# Antibody Fv variants against peptide methionine sulfoxide reductase MsrA

Target, bacterial MsrA: MIRHLLPLLFVSLAACAKPDTTESTNMETKAKTELATFGAGCFWCVEAVFEGLDGVHDVQSGYMGGEVKDPTYREICSGLTGHAEVIQIQFDPETVSYETLLDWLWRSHDPTTLNRQGADTGTQYRSAIFTHSDVQQKAAEASKIAAQPAFKDPIVTEITPASTFYPAEAYHQDYYKLNPNAPYCQVVIKPKLKKLELE

Starting Fv, with heavy (HC) and light (LC) chains each numbered sequentially: VH: EVQLVESGGGLVQPGRSLRLSCTASGFTFSKSWMDWVRQAPGKGLEWVAEIGSKDAPYHTEYAESVKGRFTISRDDSKSIVYLQMNSLRTEDTALYYCTRLFPPETGPGILGGFDVWGKGTTVTVSS VL: DIQMTQSPSSVSASVGDRVTITCRASQSINSYLNWYQQKPGKAPKLLIYKASNLQSGVPSRFSGSGSGTDFTLTISSLQPEDFASYFCQQVRDPVITFGGGTKVEME

Predicted structure:
């Protein structure tokens, strides 16, 4: 059925569905999208900032940059895996540029505190840009230089080629949307979104 | 020296609420992950909920059997962890233990077990 | 959730016996398995963490082994104070689960 073709399959396919987006809903299956991967502290905060931006099709929370394979959240919280908490953004470069995403990155966290974001201490909370191409590498380096005058202390953001992305546990995805009344969301995320005029 | 002391248990009817408290002493509470584990009379151990340290930042997890009904929270200034239990059912009847998951200052990359337990507080849910 | 199947559910043994308790996970938990002892009317006590590491203050007659899905707690020479219940626990998954327990009782 055109618009009604799959009412029955909706239930059964949910159990077998792959994590990627679909066959289909997206006329942009032929449209080129690009990946961006950022660490900027707790990925619940970072996810909430970027998932509301025009041109951003998907935001996944996860782990990158360390040597431990398939890390658990508890392992990450030890600060000893070498992984950063990251978001990976699938975006339409015709609607939002990588440079615009970098500008949002600088506005949404403190990039001057080594291995820390506010009260969140540990290597997993480090400021990092994981680049998916030489073009992104050059853009990230230029953006870091251009952003420096907005900060009194040196920007310490790591800029490194992307490695394996490990998706975080399903509980961590869309955390702010699904848990708006959680203490962290009320005390940390909501004030940040209001300051950025995203709520 | 290192102690966890639970309180707030009692007899309640199904559908009602209770709040348990666990007071910690003798260790750096704000760096420790804290959990609740329960044990029904004559039964085994069932994990209930967990709250991470300030640096985690206060990450919570729940057993499926209590999700949506129970809320774990903490007050680091008082060294207390709480379990708010709403919509209580007879199957929630148990001795509730407070536990510490991460031993402070253990070596890198080592997750300890529940190395400190309280004596527990009894919750009885019956009509 | 990761199911932890512990066996046997009980064992009768005498002082000096070697006792072996097994724990099987429904999927790999690497080495993220802990063992606890519980005496009647008391809180559980951590014996072994991360499959094989002996907790401070625990006698060396206790040992743990295994990785992946199959794990073993061994008491090499049972002492009178070892008559208790024993529980395994996985901490690999965000949702923590315990085995059903093994009661070690005097023959």
């Amino acid at each position: 059925m055109i618009r009604h073709l799959l009412p029955l399959l909706f239930v059964s396919l949910a159990a077998c569905a792959k994590p990627d987006t679909t066959e289909s809903t997206n006329m942009e299956t032929k449209a080129k999208t690009e990946l961006a991967t950022f660490g900027a502290g707790c990925f619940w905060c970072v996810e909430a900032v970027f998932e509301g931006l025009d041109g951003v099709h998907d935001v996944q929370s996860g782990y990158m940059g360390g040597e431990v394979k398939d890390p658990t959240y508890r392992e990450i919280c030890s600060g000893l895996t070498g992984h950063a908490e990251v978001i990976q953004i699938q975006f339409d470069p015709e609607t939002v540029s990588y440079e615009t995403l970098l500008d949002w990155l600088w506005r949404s966290h403190d990039p001057t505190t080594l291995n820390r974001q506010g009260a969140d201490t540990g290597t997993q909370y480090r400021s990092a840009i994981f680049t998916h191409s030489d073009v992104q590498q050059k853009a990230a380096e230029a953006s870091k230089i251009a952003a420096q005058p907005a900060f009194k202390d040196p920007i310490v953001t790591e800029i490194t080629p992307a490695s394996t992305f490990y998706p975080a546990e399903a509980y961590h995805q869309d955390y702010y949307k699904l848990n708006p009344n959680a203490p962290y969301c009320q005390v940390v995320i909501k004030p940040k979104l209001k300051k950025l005029e995203l709520e | 020296e290192v102690q966890l002391v639970e309180s707030g248990g009692g007899l309640v009817q199904p559908g009602r609420s209770l709040r348990l408290s666990c007071t910690a002493s003798g260790f750096t509470f704000s760096k420790s992950w804290m959990d609740w584990v329960r044990q029904a009379p004559g039964k085994g151990l069932e994990w209930v909920a967990e709250i991470g340290s300030k640096d985690a930042p206060y990450h919570t997890e729940y057993a499926e059997s209590v999700k949506g009904r129970f809320t774990i929270s903490r007050d680091d200034s008082k060294s207390i962890v709480y379990l708010q239990m709403n919509s209580l059912r007879t199957e929630d009847t148990a001795l509730y233990y407070c536990t510490r998951l991460f031993p402070p200052e253990t070596g890198p990359g080592i997750l300890g077990g529940f190395d400190v337990w309280g004596k527990g507080t009894t919750v009885t849910v019956s009509s | 959730d990761i199911q932890m199947t512990q066996s046997p559910s009980s064992v009768s043994a005498s002082v000096g016996d070697r006792v072996t308790i097994t724990c099987r996970a429904s999927q790999s938990i690497n080495s993220y398995l802990n063992w606890y002892q519980q005496k009647p009317g008391k809180a559980p006590k951590l014996l072994i963490y991360k499959a094989s590491n002996l907790q401070s203050g625990v006698p060396s007659r206790f040992s743990g082994s295994g990785s992946g899905t199959d794990f073993t707690l061994t008491i090499s020479s049972l002492q009178p104070e070892d008559f208790a219940s024993y529980f395994c626990q996985q901490v690999r998954d965000p949702v923590i689960t315990f085995g059903g327990g093994t009661k070690v009782e005097m023959e």

All structures and binding outcomes described here were predicted by computation, not measured.

## Trial 1

Two edits were paired: W to F at HC position 33 and P to E at LC position 94. The starting design, which served as the baseline, had no reliable pose, so the old contacts were unknown. The pair was predicted to be deleterious and was dropped. The variant could not be placed reliably either, leaving the result unexplained.

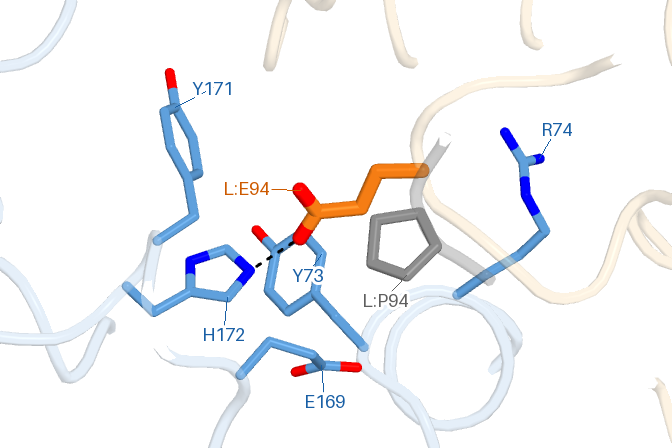
LC P to E at position 94, with the old side chain gray, the new one orange, and target Y73, R74, E169, Y171 and H172 blue. Each close-up shows one of several predicted models, with close polar atoms joined by dashes; a bond that most other predictions lack is treated as absent in the text.

## Trial 2

The edit was P to E at HC position 57, in CDR-H2, where the proline's contacts were unknown. The prediction was deleterious, and the baseline stood. Again there was no trustworthy pose from which to draw a reason.

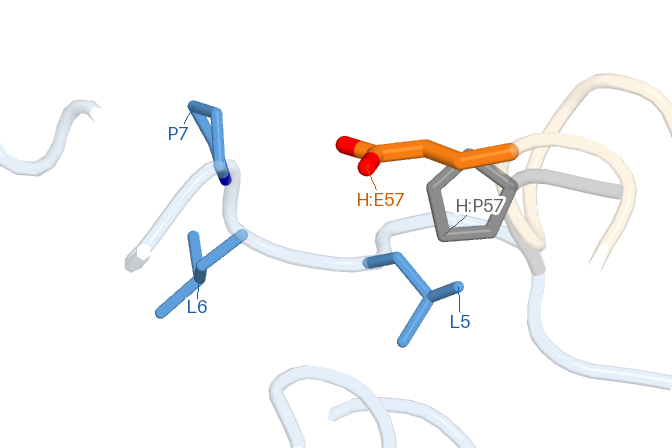
HC P to E at position 57, with the old binder laid onto the new pose near target L5, L6 and P7.

## Trial 3

The same proline was edited from P to H at HC position 57. This was predicted to be strongly beneficial, and the variant became the baseline.

The Fv now had a well-defined pose. HC H57 nestled against target C42, W44, D120, Y125 and Y184 and formed a hydrogen bond to D120. Histidine probably suited this pocket because its compact ring can both pack among aromatic side chains and donate a hydrogen bond to a carboxylate. Glutamate offers neither feature and might have been repelled by target D120.

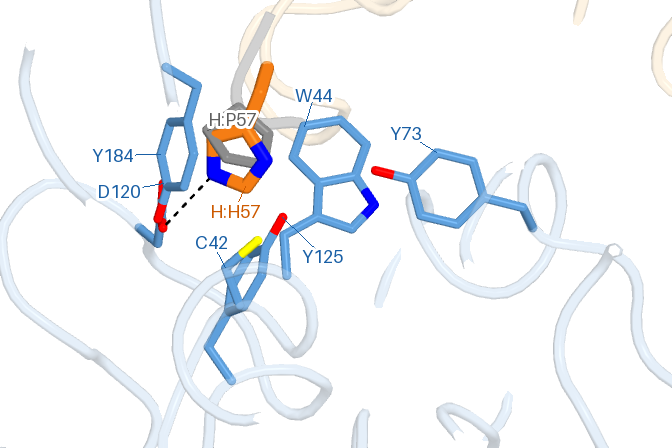
HC P to H at position 57, among target C42, W44, Y73, D120, Y125 and Y184.

## Trial 4

The edit was W to R at HC position 33, in CDR-H1, where the tryptophan lay against target Y73, R74 and C77. It was predicted to be strongly deleterious, so W was kept. The variant no longer had a dependable pose. Arginine likely removed a broad packing surface while bringing a positive charge close to target R74.

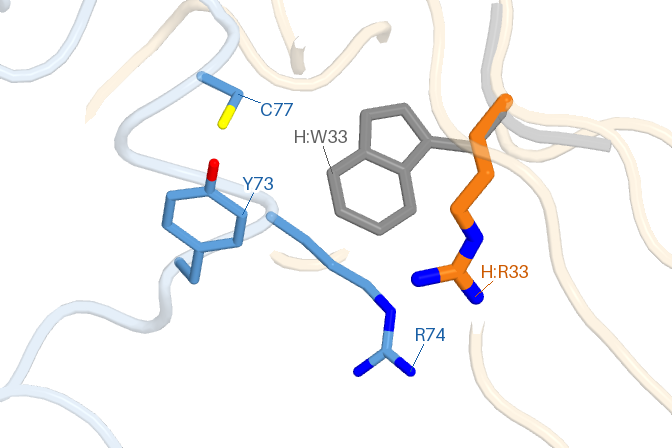
HC W to R at position 33, with the variant laid onto the earlier pose beside target Y73, R74 and C77.

## Trial 5

The edit was H to Y at HC position 57, where the histidine touched target C42, W44, D120, Y125 and Y184. The predicted effect was deleterious, and H stayed. Tyrosine preserved the hydrogen bond to target D120 and most of the packing, but lost contact with Y125. The larger side chain may have fitted less well, suggesting that size mattered alongside aromaticity and hydrogen bonding.

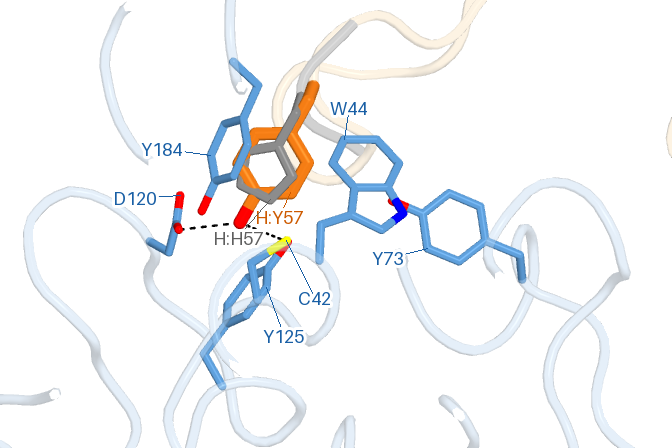
HC H to Y at position 57, among target C42, W44, Y73, D120, Y125 and Y184.

## Trial 6

In CDR-H3, the edit was P to Y at HC position 103, where the proline made no consistent target contact. The edit was predicted to be beneficial and entered the baseline. HC Y103 rested against target R74 and S78 and formed a hydrogen bond to the R74 backbone. The gain plausibly came from a side chain long enough to reach the target helix, although freeing the loop from proline's constraint could also have helped.

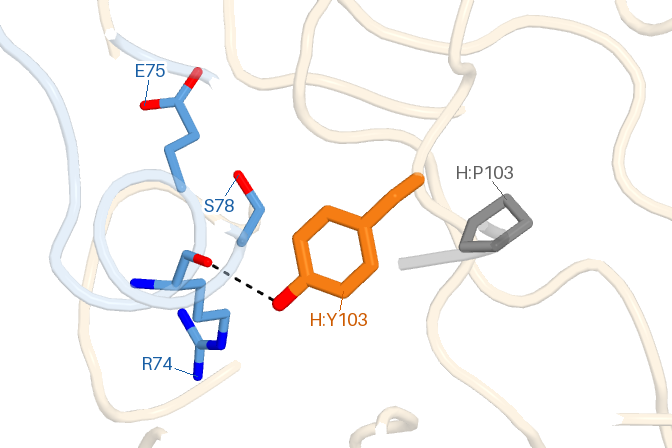
HC P to Y at position 103, with the old binder laid onto the new pose near target R74, E75 and S78.

## Trial 7

This trial combined D to N at HC position 55 with Y to K at LC position 32. HC D55 had a backbone hydrogen bond to target Y125. LC Y32, in CDR-L1, touched target T72 and E75 and formed a hydrogen bond to the latter. Together the edits were predicted to be beneficial, and both were carried forward.

HC N55 kept the bond to target Y125 and added one to the T121 backbone. LC K32 still touched target T72, formed a salt bridge with E75 and made a hydrogen bond to the D70 backbone. Nearby, LC R92 left target T72 to pack and form a salt bridge with D70, while LC V91 lost a backbone hydrogen bond to target R74. Better charge pairing with this acidic patch was a plausible reason, but neither edit was tested alone.

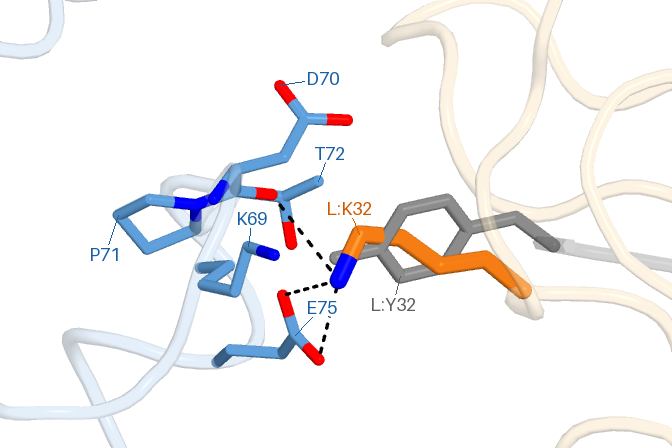
LC Y to K at position 32, beside target K69, D70, P71, T72 and E75.

## Trial 8

The edit was P to A at HC position 104, a CDR-H3 residue with no lasting target contact. It was predicted to be neutral and was not adopted. Alanine did not engage the target either, and the loop apparently did not depend on this proline's rigidity.

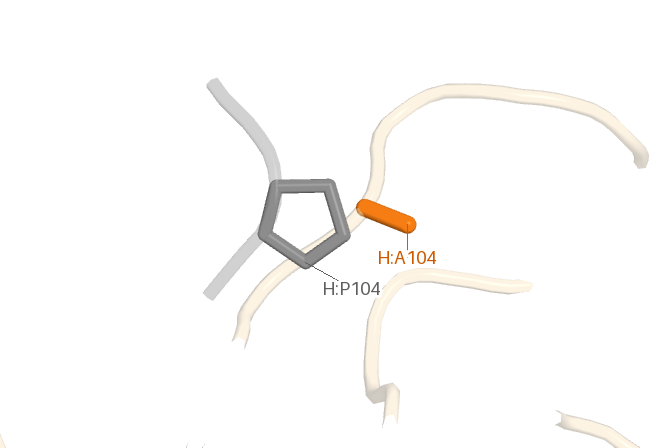
HC P to A at position 104, with no target residue near enough to be drawn.

## Trial 9

The edits were L to R at HC position 101 and R to K at LC position 92. HC L101 lay against target R74, and LC R92 packed and formed a salt bridge with target D70. The combination was predicted to be strongly deleterious and was discarded.

HC R101 still touched target R74, placing two positive charges together, and HC E50 and L111 stopped packing against that arginine. LC K92 lost target D70 and only grazed T72, although LC V91 regained its backbone hydrogen bond to target R74. Charge repulsion was a likely contributor, but the two edits' effects could not be separated.

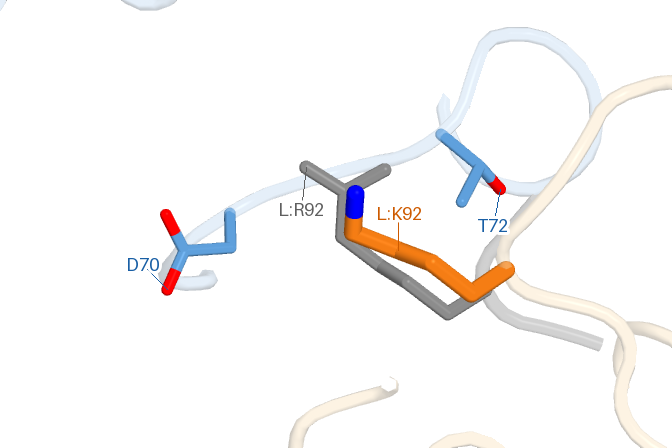
LC R to K at position 92, near target D70 and T72.

## Trial 10

The edit was Y to M at HC position 103, where the tyrosine touched target R74 and S78 and bonded to the R74 backbone. The prediction was neutral, so Y remained. Methionine retained only the packing against target R74. This suggested that reaching R74, or simply replacing proline, mattered more than the hydrogen bond or the S78 contact.

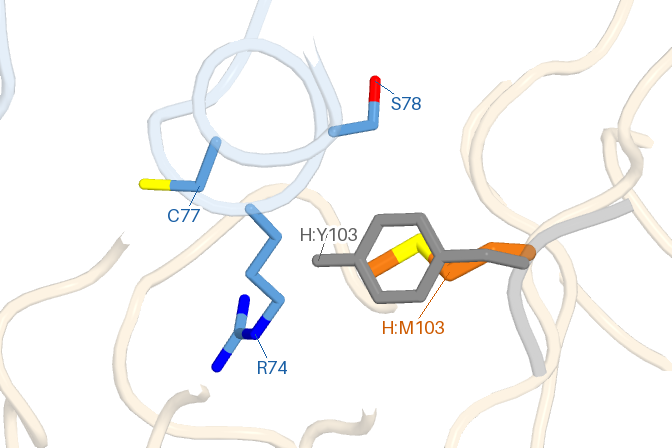
HC Y to M at position 103, beside target R74, C77 and S78.

## Trial 11

In CDR-L3, the edit was I to M at LC position 96, where the isoleucine leaned on target R74. With a neutral predicted effect, the baseline was unchanged. Methionine made the same contact, although HC L101 lost its own with target R74. Either hydrophobic side chain seemed adequate here.

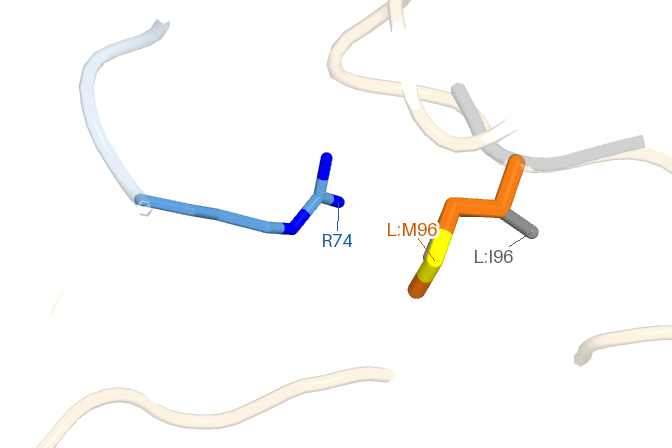
LC I to M at position 96, next to target R74.

## Trial 12

The edit was I to L at HC position 110, in CDR-H3, where the isoleucine touched target E75 and L80. It was predicted to be neutral, and I was retained. Leucine kept target L80 and exchanged E75 for V68 and T81, probably trading one set of packing contacts for a comparable one.

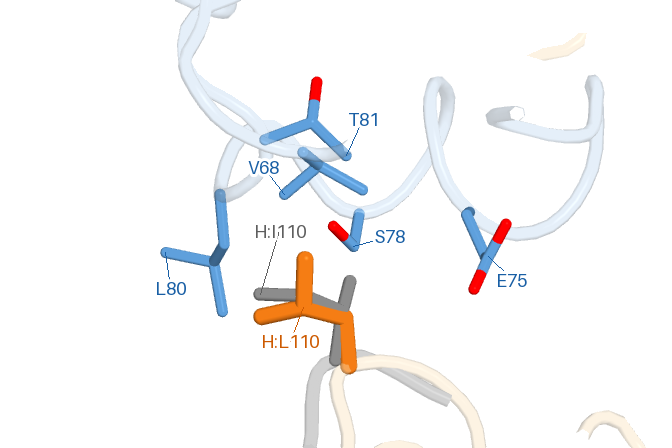
HC I to L at position 110, among target V68, E75, S78, L80 and T81.

## Trial 13

Two CDR-H2 edits were paired: E to R at HC position 50 and A to L at HC position 56. HC E50 packed and formed a salt bridge with target R74, while HC A56 touched target Y73 and made a backbone hydrogen bond to it. The predicted effect was strongly deleterious, and neither edit was kept.

No reliable pose remained. The charge reversal may have repelled target R74, and leucine may have crowded target Y73. Either or both could have been responsible.

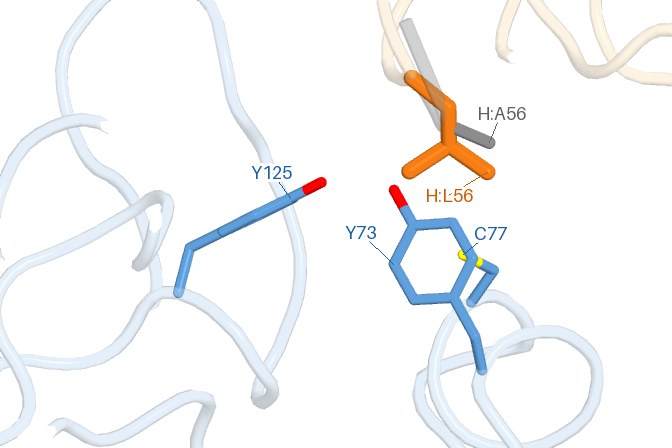
HC A to L at position 56, with the variant laid onto the earlier pose beside target Y73, C77 and Y125.

## Trial 14

The edit was N to L at LC position 30, in CDR-L1, where the asparagine only brushed target D70. It was predicted to be neutral and was left out. Leucine packed against target D70, but LC R92 lost both its packing and its salt bridge there, so the changes may have offset each other.

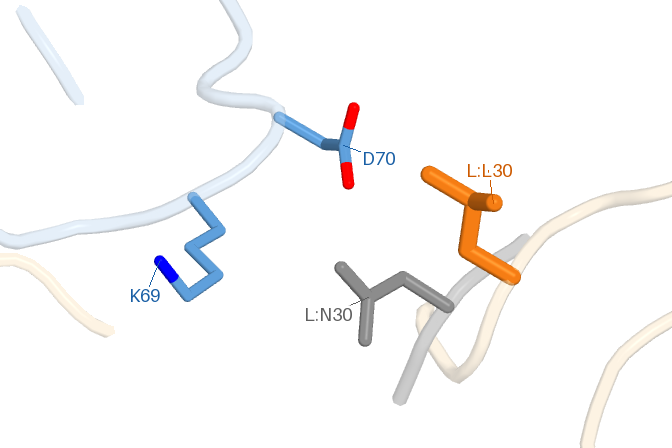
LC N to L at position 30, near target K69 and D70.

## What the predictions favored

The best design came from trial 7 and was predicted to bind far better than the start. It carried D to N at HC position 55, P to H at HC position 57, P to Y at HC position 103 and Y to K at LC position 32.

Final Fv: VH: EVQLVESGGGLVQPGRSLRLSCTASGFTFSKSWMDWVRQAPGKGLEWVAEIGSKNAHYHTEYAESVKGRFTISRDDSKSIVYLQMNSLRTEDTALYYCTRLFYPETGPGILGGFDVWGKGTTVTVSS VL: DIQMTQSPSSVSASVGDRVTITCRASQSINSKLNWYQQKPGKAPKLLIYKASNLQSGVPSRFSGSGSGTDFTLTISSLQPEDFASYFCQQVRDPVITFGGGTKVEME

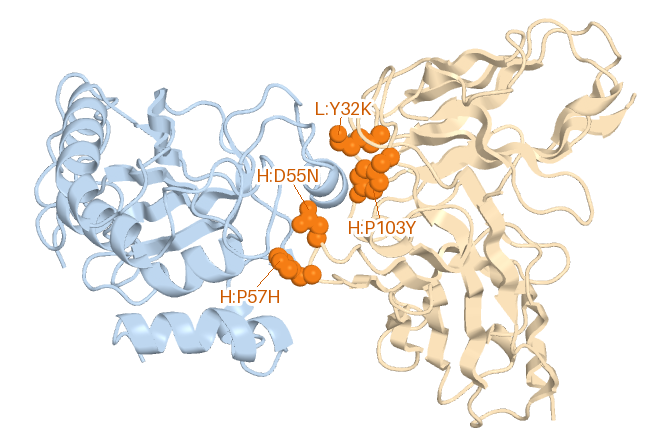
The whole final complex, with the target pale blue, the binder pale orange and side chains that differ from the start as orange spheres.

In the pocket lined by target C42, W44, D120, Y125 and Y184, the predictions favored a compact, hydrogen-bonding ring at HC position 57, with histidine preferred over tyrosine, proline and glutamate. Beside it, HC N55 and the small A56 supplied further hydrogen bonds.

Around target R74, they favored a broad aromatic residue at HC position 33, an acidic partner at HC position 50 and hydrophobic packing from HC L101, HC L111 and LC I96. LC D93 and P94 added backbone hydrogen bonds, and either Y or M reached the arginine from HC position 103. At target D70 and E75, the favored design presented positive side chains, LC R92 and K32 respectively.

HC positions 104 and 110 and LC positions 30 and 96 tolerated the edits tried. The main thing to avoid appeared to be positive charge near target R74: every variant with arginine at HC position 33, 50 or 101 was predicted to be strongly deleterious, although only the first was tested alone.